# Swaps in a helical minibinder against guanine deaminase

The binder covered a patch of bacterial guanine deaminase made up of a helix rich in basic residues, a loop with exposed backbone, a short strand and the turn into the next helix. All structures and binding outcomes here were computed, and no affinity measurement backs them.

Target sequence: MSKKDHLYYLRRANEIARNSREHGNTPFGALLVDKDGNILLEQENIEISTGDCTGHAEASLMRRASQKYSKEFLAECTLYTTFEPCVMCSGAIYWGNVRTVVYGLTEKELLNQTGNDKQNPTFDLSCREVFKKGQKGITVIGPFNELKDEILKTHEGYWGKSD

Starting binder, 80 residues: GREERLRRIAEAFQELMEYRGRKYDQVERELEEYYRRNPGSESDPEGSRVENELYYPVLQEYIRREAVLNAAWEEAKRSN

Computed backbone of the complex, before any changes:
């Protein structure tokens, strides 16, 4: 898929992130696309609303996808997400056998936004570092800093503003 | 026989993973040097373009070689 296609799907993931925030969860969104460009699944963060510590957008998406699609089918799919998947989500992607991950902004950029907010004590561990230890090859495409202002607007006023 | 062939394929997988590790180390060093020479670039569009261009060929070569080894593994499992 082209750079224009990646930007299109990442903007759709950011719409999902806005919906996640509107529904009372952290502003993260992910979606799954097949080899023909069809959106198969869309997923918000559901951690707060469900009380599920693994309820990140990517991990929840992979839980649904792995129950519905074969590993062979998922190997031809692409997962789009607004921020670089954390180590937990990277593991879900790896075991679910999605072979292409496209993310908008880095986990380091997220840290710049969240600072010391107790709701997001993020790792300093890129998904490329996680996947380079795996036997399966995972294509990682990101960041897309062209989307920085758009994605960060979804987070505006969310982190570090309440005491 | 089959057991020896499977062992040789497993060894080739380890060599491929080590190759990727070395290439990633090269990319990481090159990317860090780029950011050092271009302060703030890790957060701008040009910096993200450079990062993607450096990693992508390594990932594509790894995946190509992985597919060859996976096919060989499946064939060896089925051989008599």
């Amino acid at each position: 898929m082209s750079k224009k296609d990646h930007l299109y799907y990442l903007r759709r993931a950011n719409e999902i992130a806005r919906n996640s925030r509107e529904h009372g969860n952290t502003p993260f969104g992910a979606l799954l696309v097949d080899k023909d460009g069809n959106i198969l699944l869309e997923q918000e963060n559901i951690e707060i609303s469900t009380g599920d510590c693994t309820g990140h957008a990517e991990a929840s998406l992979m839980r649904r996808a792995s129950q519905k699609y074969s590993k062979e089918f998922l190997a031809e799919c692409t997962l789009y997400t607004t921020f670089e998947p954390c180590v937990m989500c990277s593991g879900a992607i790896y075991w679910g056998n999605v072979r292409t991950v496209v993310y908008g902004l880095t986990e380091k950029e997220l840290l710049n936004q969240t600072g010391n907010d107790k709701q997001n004590p993020t790792f300093d561990l890129s998904c490329r570092e996680v996947f380079k230890k795996g036997q399966k090859g995972i294509t990682v495409i990101g960041p897309f800093n062209e989307l920085k202002d758009e994605i960060l607007k979804t987070h505006e006023g969310y982190w570090g503003k309440s005491d | 026989g089959r057991e020896e062939r499977l062992r040789r394929i497993a060894e080739a997988f380890q060599e491929l993973m080590e190759y990727r590790g070395r290439k990633y180390d090269q990319v990481e060093r090159e990317l860090e040097e780029y950011y050092r020479r271009n302060p703030g670039s890790e957060s701008d569009p040009e910096g993200s373009r450079v990062e993607n261009e450096l990693y992508y060929p390594v990932l594509q070569e790894y995946i190509r070689r992985e597919a060859v080894l996976n096919a060989a593994w499946e064939e060896a499992k089925r051989s008599n």

The binder's first helix lay against target R128, K132 and Q135, and its connecting loop reached target N145. Its second helix ran from target P143 along the strand around T139, out to a salt bridge with target R99. Each step was made on the baseline, meaning the best design so far, and compared with it.

## Step 1: D44S and E75A

The binder received D44S and E75A, and the predicted outcome was a large decline in binding. Binder D44, in the loop, had hydrogen-bonded through its backbone to target N145, while E75 in the second helix had no steady contact. The variant could not be placed reliably on the target, a result the old contacts did not explain. Neither swap was kept.

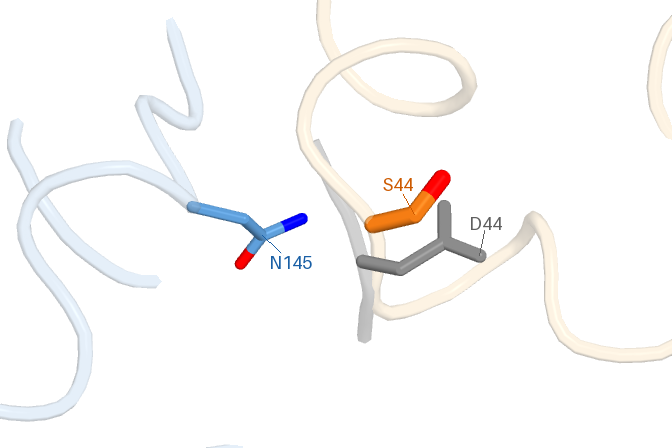
Binder D44S near target N145, with the old side chain in gray, the new one in orange and the target in blue. Only one of the repeated predictions is pictured each time, with dashes for its possible hydrogen bonds; some don't hold up in repeat predictions, and the text doesn't count them.

## Step 2: Y24R and N52H

Predicted affinity with Y24R and N52H was severely compromised. Binder Y24, in the first helix, had rested against target R128 and K132. Binder N52, in the second, had hydrogen-bonded to target R128 and the backbone of G142 and P143. No dependable binding mode emerged. Arginine may have been repelled by the basic helix, or histidine may have fitted asparagine's hydrogen bonds poorly. The starting design stayed.

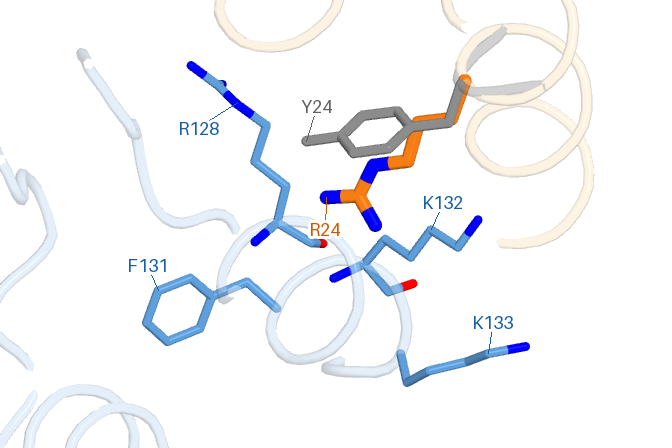
Binder Y24R, overlaid on the earlier pose, with target R128, F131, K132 and K133.

## Step 3: R20V and L59I

Against the baseline, the R20V and L59I variant lost heavily on predicted affinity. Binder R20, in the first helix, had hydrogen-bonded to the backbone of target K132 and G134, and binder L59, in the second, had touched target T139 and V140. The variant's placement was uncertain. A valine side chain cannot make arginine's hydrogen bonds, a plausible cost, though isoleucine's share was unknown. Both swaps were dropped.

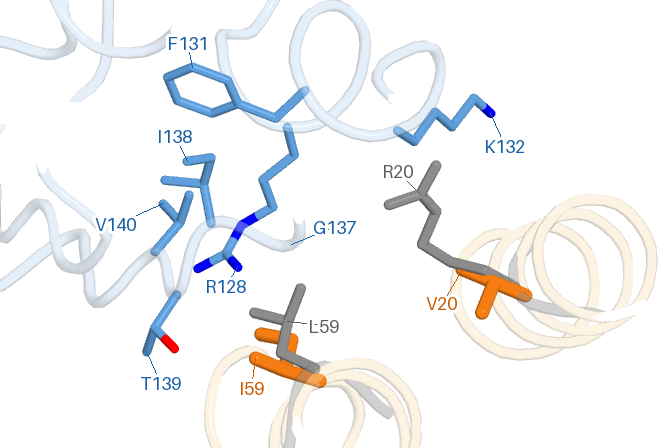
Binder R20V and L59I, overlaid on the earlier pose, with target residues including K132, T139 and V140.

## Step 4: D44S and E51L

Following D44S and E51L, the complex showed improved predicted binding. Binder S44 kept the backbone hydrogen bond to target N145. In the second helix, L51 still lay against target P143 but gave up glutamate's salt bridge to target R128. Binder D25 and E28 also lost their salt bridges to target K132.

Leucine may have suited the nonpolar proline ring better, although neither swap was tested alone. D44S had now appeared in both a loss and a gain, showing how little a pair reveals about one member. This variant became the baseline.

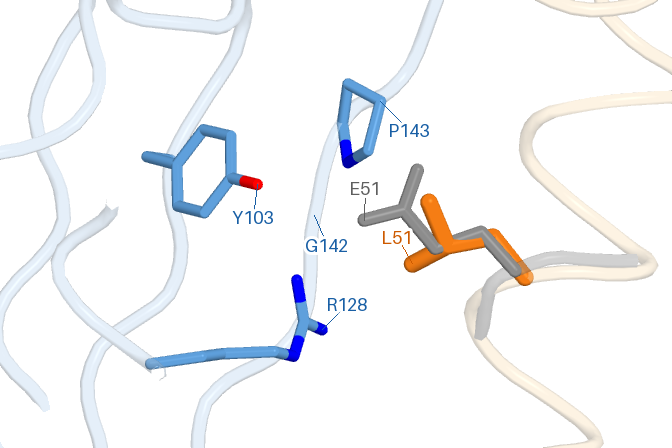
Binder E51L with target Y103, R128, G142 and P143.

## Step 5: M17Y and L51M

Under M17Y and L51M, modelled binding was far worse. Binder Y17, in the first helix, still touched target Q135, and binder M51 still touched target P143. Elsewhere, binder F13 and Y62 stopped packing against target Q135, and binder Q60 lost its hydrogen bond to target T139. New contacts with target K136 and a restored salt bridge to target K132 did not compensate. The bulkier tyrosine may have displaced its neighbours. The baseline stood.

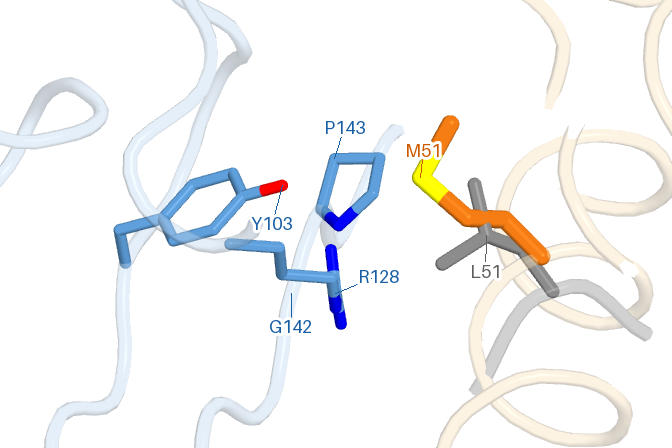
Binder L51M with target Y103, R128, G142 and P143.

## Step 6: L59G and E66R

The swaps were L59G and E66R, and the computed outcome was a steep decline in binding. Binder L59 had covered target I138 and T139. Farther along the second helix, E66 had formed a salt bridge with target R99 and a hydrogen bond to the backbone of target G137. No trustworthy complex was obtained. Glycine removes packing and tends to weaken helices, while arginine would face another positive charge, so either could have been responsible. Neither was kept.

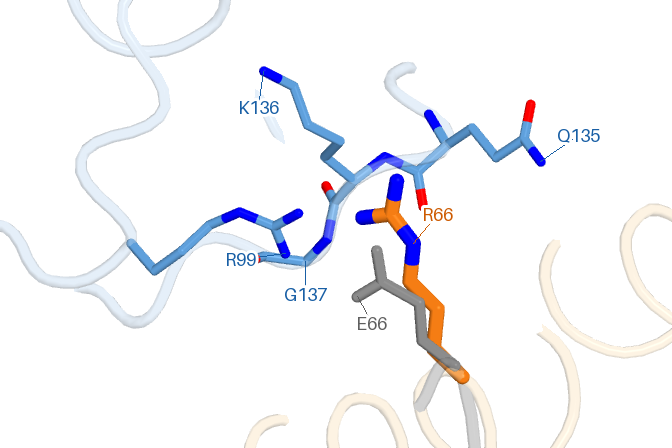
Binder E66R, overlaid on the earlier pose, with target R99, Q135, K136 and G137.

## Step 7: E28L and S43R

Expected affinity with E28L and S43R was badly compromised. Binder E28, in the first helix, had sat near the like charge of target E129, and binder S43, in the loop, had only grazed target N145 and K148. Removing a repulsion might have helped, yet the variant found no clear position. Arginine near target K148 may have introduced another, but such sparse contacts left the cause open. Both swaps were discarded.

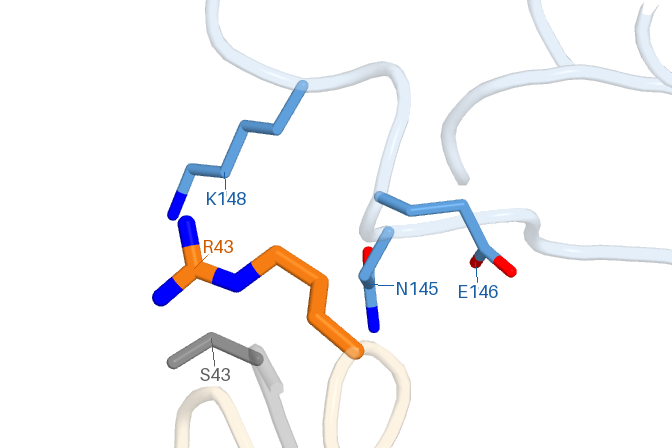
Binder S43R, overlaid on the earlier pose, with target N145, E146 and K148.

## Step 8: S43Y and S48I

The S43Y and S48I variant lost to the baseline by a wide margin in predicted affinity. Binder S43 had been peripheral, but S48, early in the second helix, had nestled against target P143 and N145 and hydrogen-bonded to the latter's backbone. The new contacts could not be assigned with confidence. Isoleucine adds bulk and lacks serine's hydroxyl, which may have spoiled that fit, though tyrosine could also have contributed. The baseline was retained.

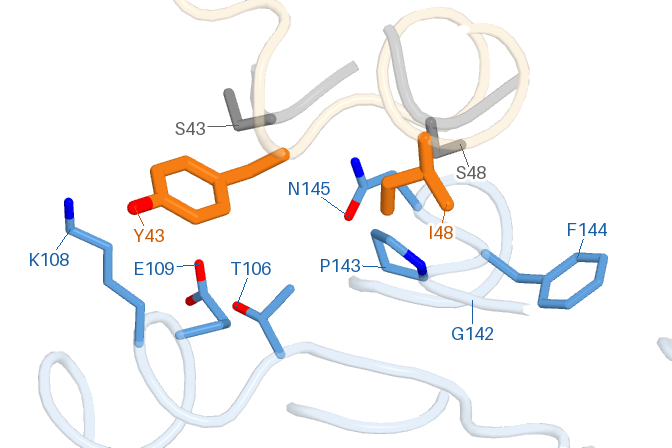
Binder S43Y and S48I, overlaid on the earlier pose, with target residues including P143, F144 and N145.

## Step 9: F13R and L59H

Following F13R and L59H, the modelled complex showed greatly impaired binding. Binder F13, in the first helix, had leaned on target Q135, whereas R13 found no lasting partner. Binder H59 touched target T139 but lost leucine's contact with target I138. Reduced packing at either site could have mattered, and neither swap was carried forward.

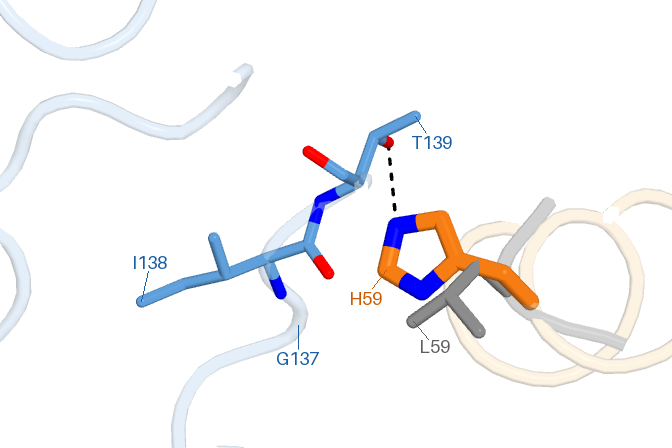
Binder L59H with target G137, I138 and T139.

## Step 10: Y24E and L59D

Under Y24E and L59D, predicted binding was better. Both new carboxylates, one from each binder helix, formed salt bridges with target R128, where the old side chains had offered the target only packing. Binder E24 stayed against target K132. Binder D59 stayed against target T139 and added a hydrogen bond to the backbone of target V140. Binder N52 lost its hydrogen bond to target R128, and binder E28 no longer sat close to target E129.

Flanking the arginine with negative charge probably drove the gain, though the credit could not be divided. Both swaps joined D44S and E51L in the baseline.

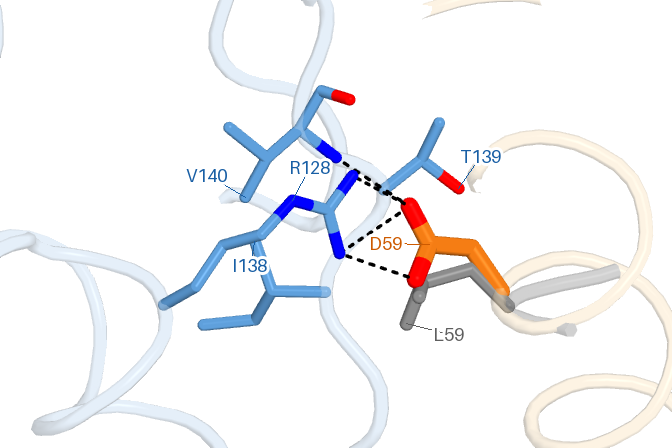
Binder L59D with target R128, I138, T139 and V140.

## Step 11: M17R and R49E

The binder received M17R and R49E, and the predicted outcome was essentially no change in binding. Binder R17 lay against target Q135, as methionine had. In the second helix, R49 had lacked a steady partner, whereas E49 formed a salt bridge with target K3. Binder E24 meanwhile lost its packing against target K132. The effects may have cancelled, or the new bridge may have been worth little. The swaps were not adopted.

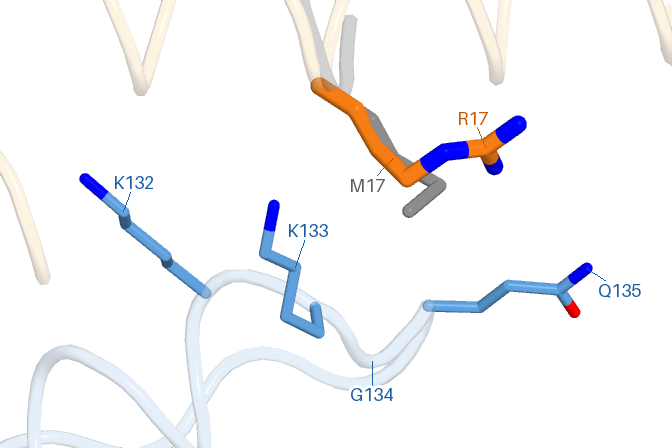
Binder M17R with target K132, K133, G134 and Q135.

## Step 12: E42R and D59E

Computed affinity with E42R and D59E was sharply compromised. Binder E42, in the loop, had hydrogen-bonded through its backbone to target N145, and binder D59 had engaged target R128, T139 and V140. The variant had no convincing placement. Glutamate keeps the charge but may have been too long to reach both the arginine and the strand backbone properly. The charge reversal in the loop was another candidate. Both were dropped.

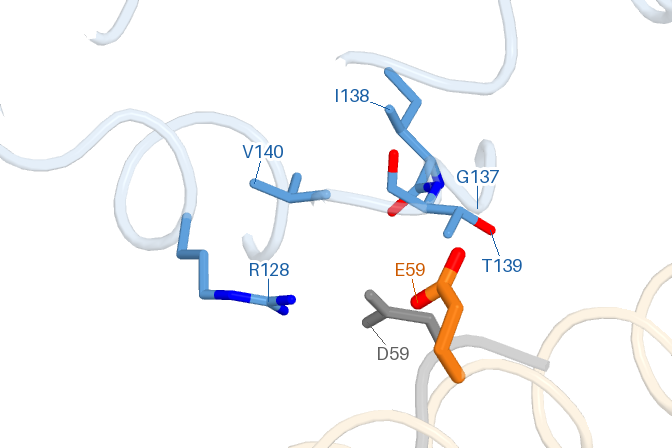
Binder D59E, overlaid on the earlier pose, with target residues including R128, T139 and V140.

## Step 13: E24F and Y62R

Against the baseline, the E24F and Y62R variant lost heavily on modelled affinity. Binder F24 lay across target R128, E129 and K132, but the salt bridges from binder positions 24 and 59 to target R128 both disappeared. In the second helix, Y62 had packed against target Q135 and hydrogen-bonded to its backbone. Binder R62 instead bonded to the backbone of target F131, G134 and K136, and binder E42 gained a salt bridge to target K108. These additions apparently could not replace what was lost, and the baseline held.

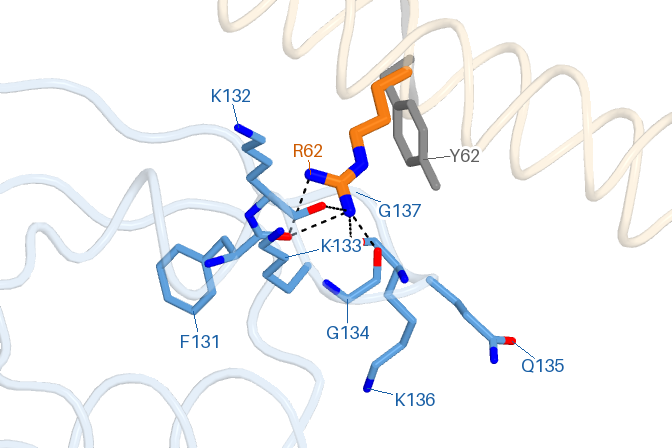
Binder Y62R with the target stretch from F131 to G137.

## Step 14: S48Y and Y62F

Following S48Y and Y62F, predicted binding was strongly impaired. Binder Y48 touched target P143, F144 and N145 but lacked serine's hydrogen bond. Binder E42 and S44 also lost their backbone bonds to target N145, suggesting that the large ring had pushed the loop away. Binder F62 rested on target K136 and G137, with no hydroxyl to bond to the backbone of target Q135. Neither swap was kept.

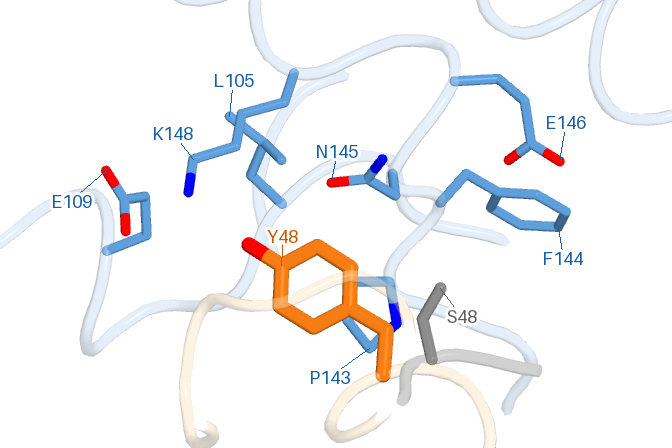
Binder S48Y with target residues including P143, F144, N145 and E146.

## Step 15: S43E and E66Q

Under S43E and E66Q, computed binding was worse. Binder E43, like serine, only brushed target N145 and K148. Binder Q66 hydrogen-bonded to the backbone of target Q135 and G137, but lost the salt bridge to target R99 and the packing against target K136. The missing charge seemed the likelier cause, consistent with the larger loss in the step that included E66R. The baseline stayed.

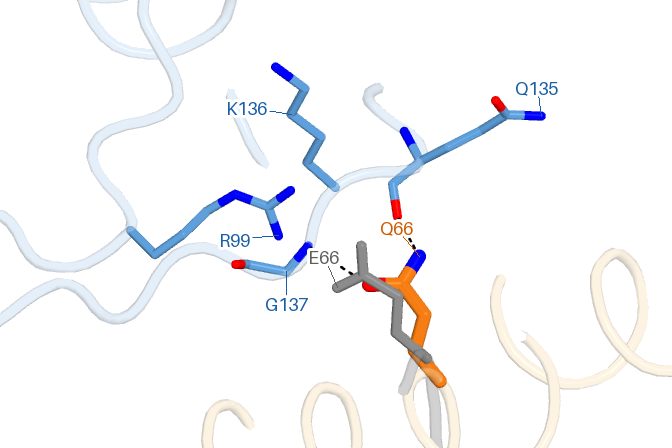
Binder E66Q with target R99, Q135, K136 and G137.

## Step 16: R20L and E42R

The swaps were R20L and E42R, and the predicted outcome was a large decline in binding. Binder R42 preserved the backbone bond to target N145. Binder L20 made no steady contact, giving up arginine's bonds to the backbone of target K132 and G134, and binder Y62 lost its hold on target Q135. Together with step 3, this suggested that R20 helped secure the target loop, although E42R had also appeared in an earlier loss. Both were discarded.

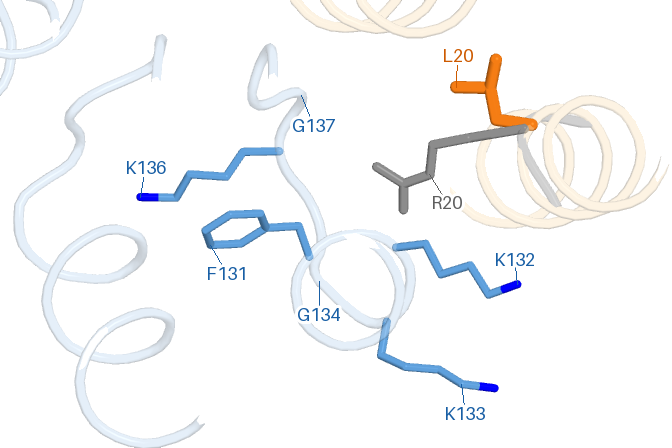
Binder R20L with target residues including K132, G134 and K136.

## The resulting design

The best design came from step 10 and carried Y24E, D44S, E51L and L59D. Its predicted binding was far better than that of the start, and its interface was modelled with confidence.

Final binder: GREERLRRIAEAFQELMEYRGRKEDQVERELEEYYRRNPGSESSPEGSRVLNELYYPVDQEYIRREAVLNAAWEEAKRSN

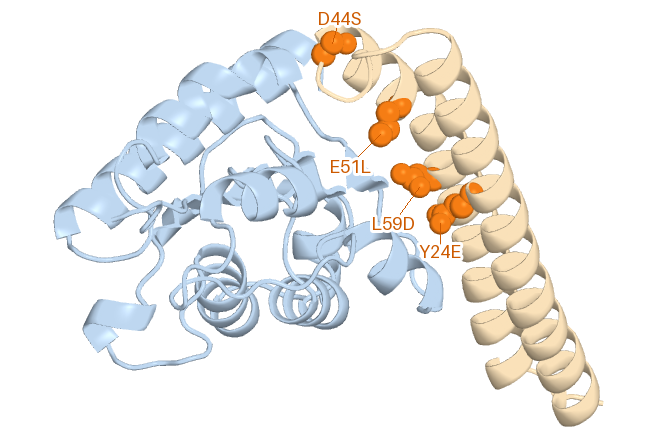
The whole final complex, with the target in pale blue, the binder in pale orange and the side chains that differ from the start as orange spheres.

## What this target wants from a binder

Because swaps came in pairs, preferences at single positions remained inferences. The predictions favored acidic side chains facing the target's arginines: binder E24 and the short D59 around target R128, and binder E66 opposite target R99. They also favored side chains that hydrogen-bond to exposed target backbone. Binder R20 and Y62 did this along target K132 to Q135, and the compact binder S48 and N52 did it along target G142 to N145. Leucine at binder position 51 appeared to suit target P143.

The predictions disfavored variants that put positive charge at binder position 24 or 66, bulk at 48, an aliphatic side chain at 20, or phenylalanine or arginine at 62. New contacts alone were a poor guide, since several variants gained a salt bridge or hydrogen bond with no gain in predicted binding.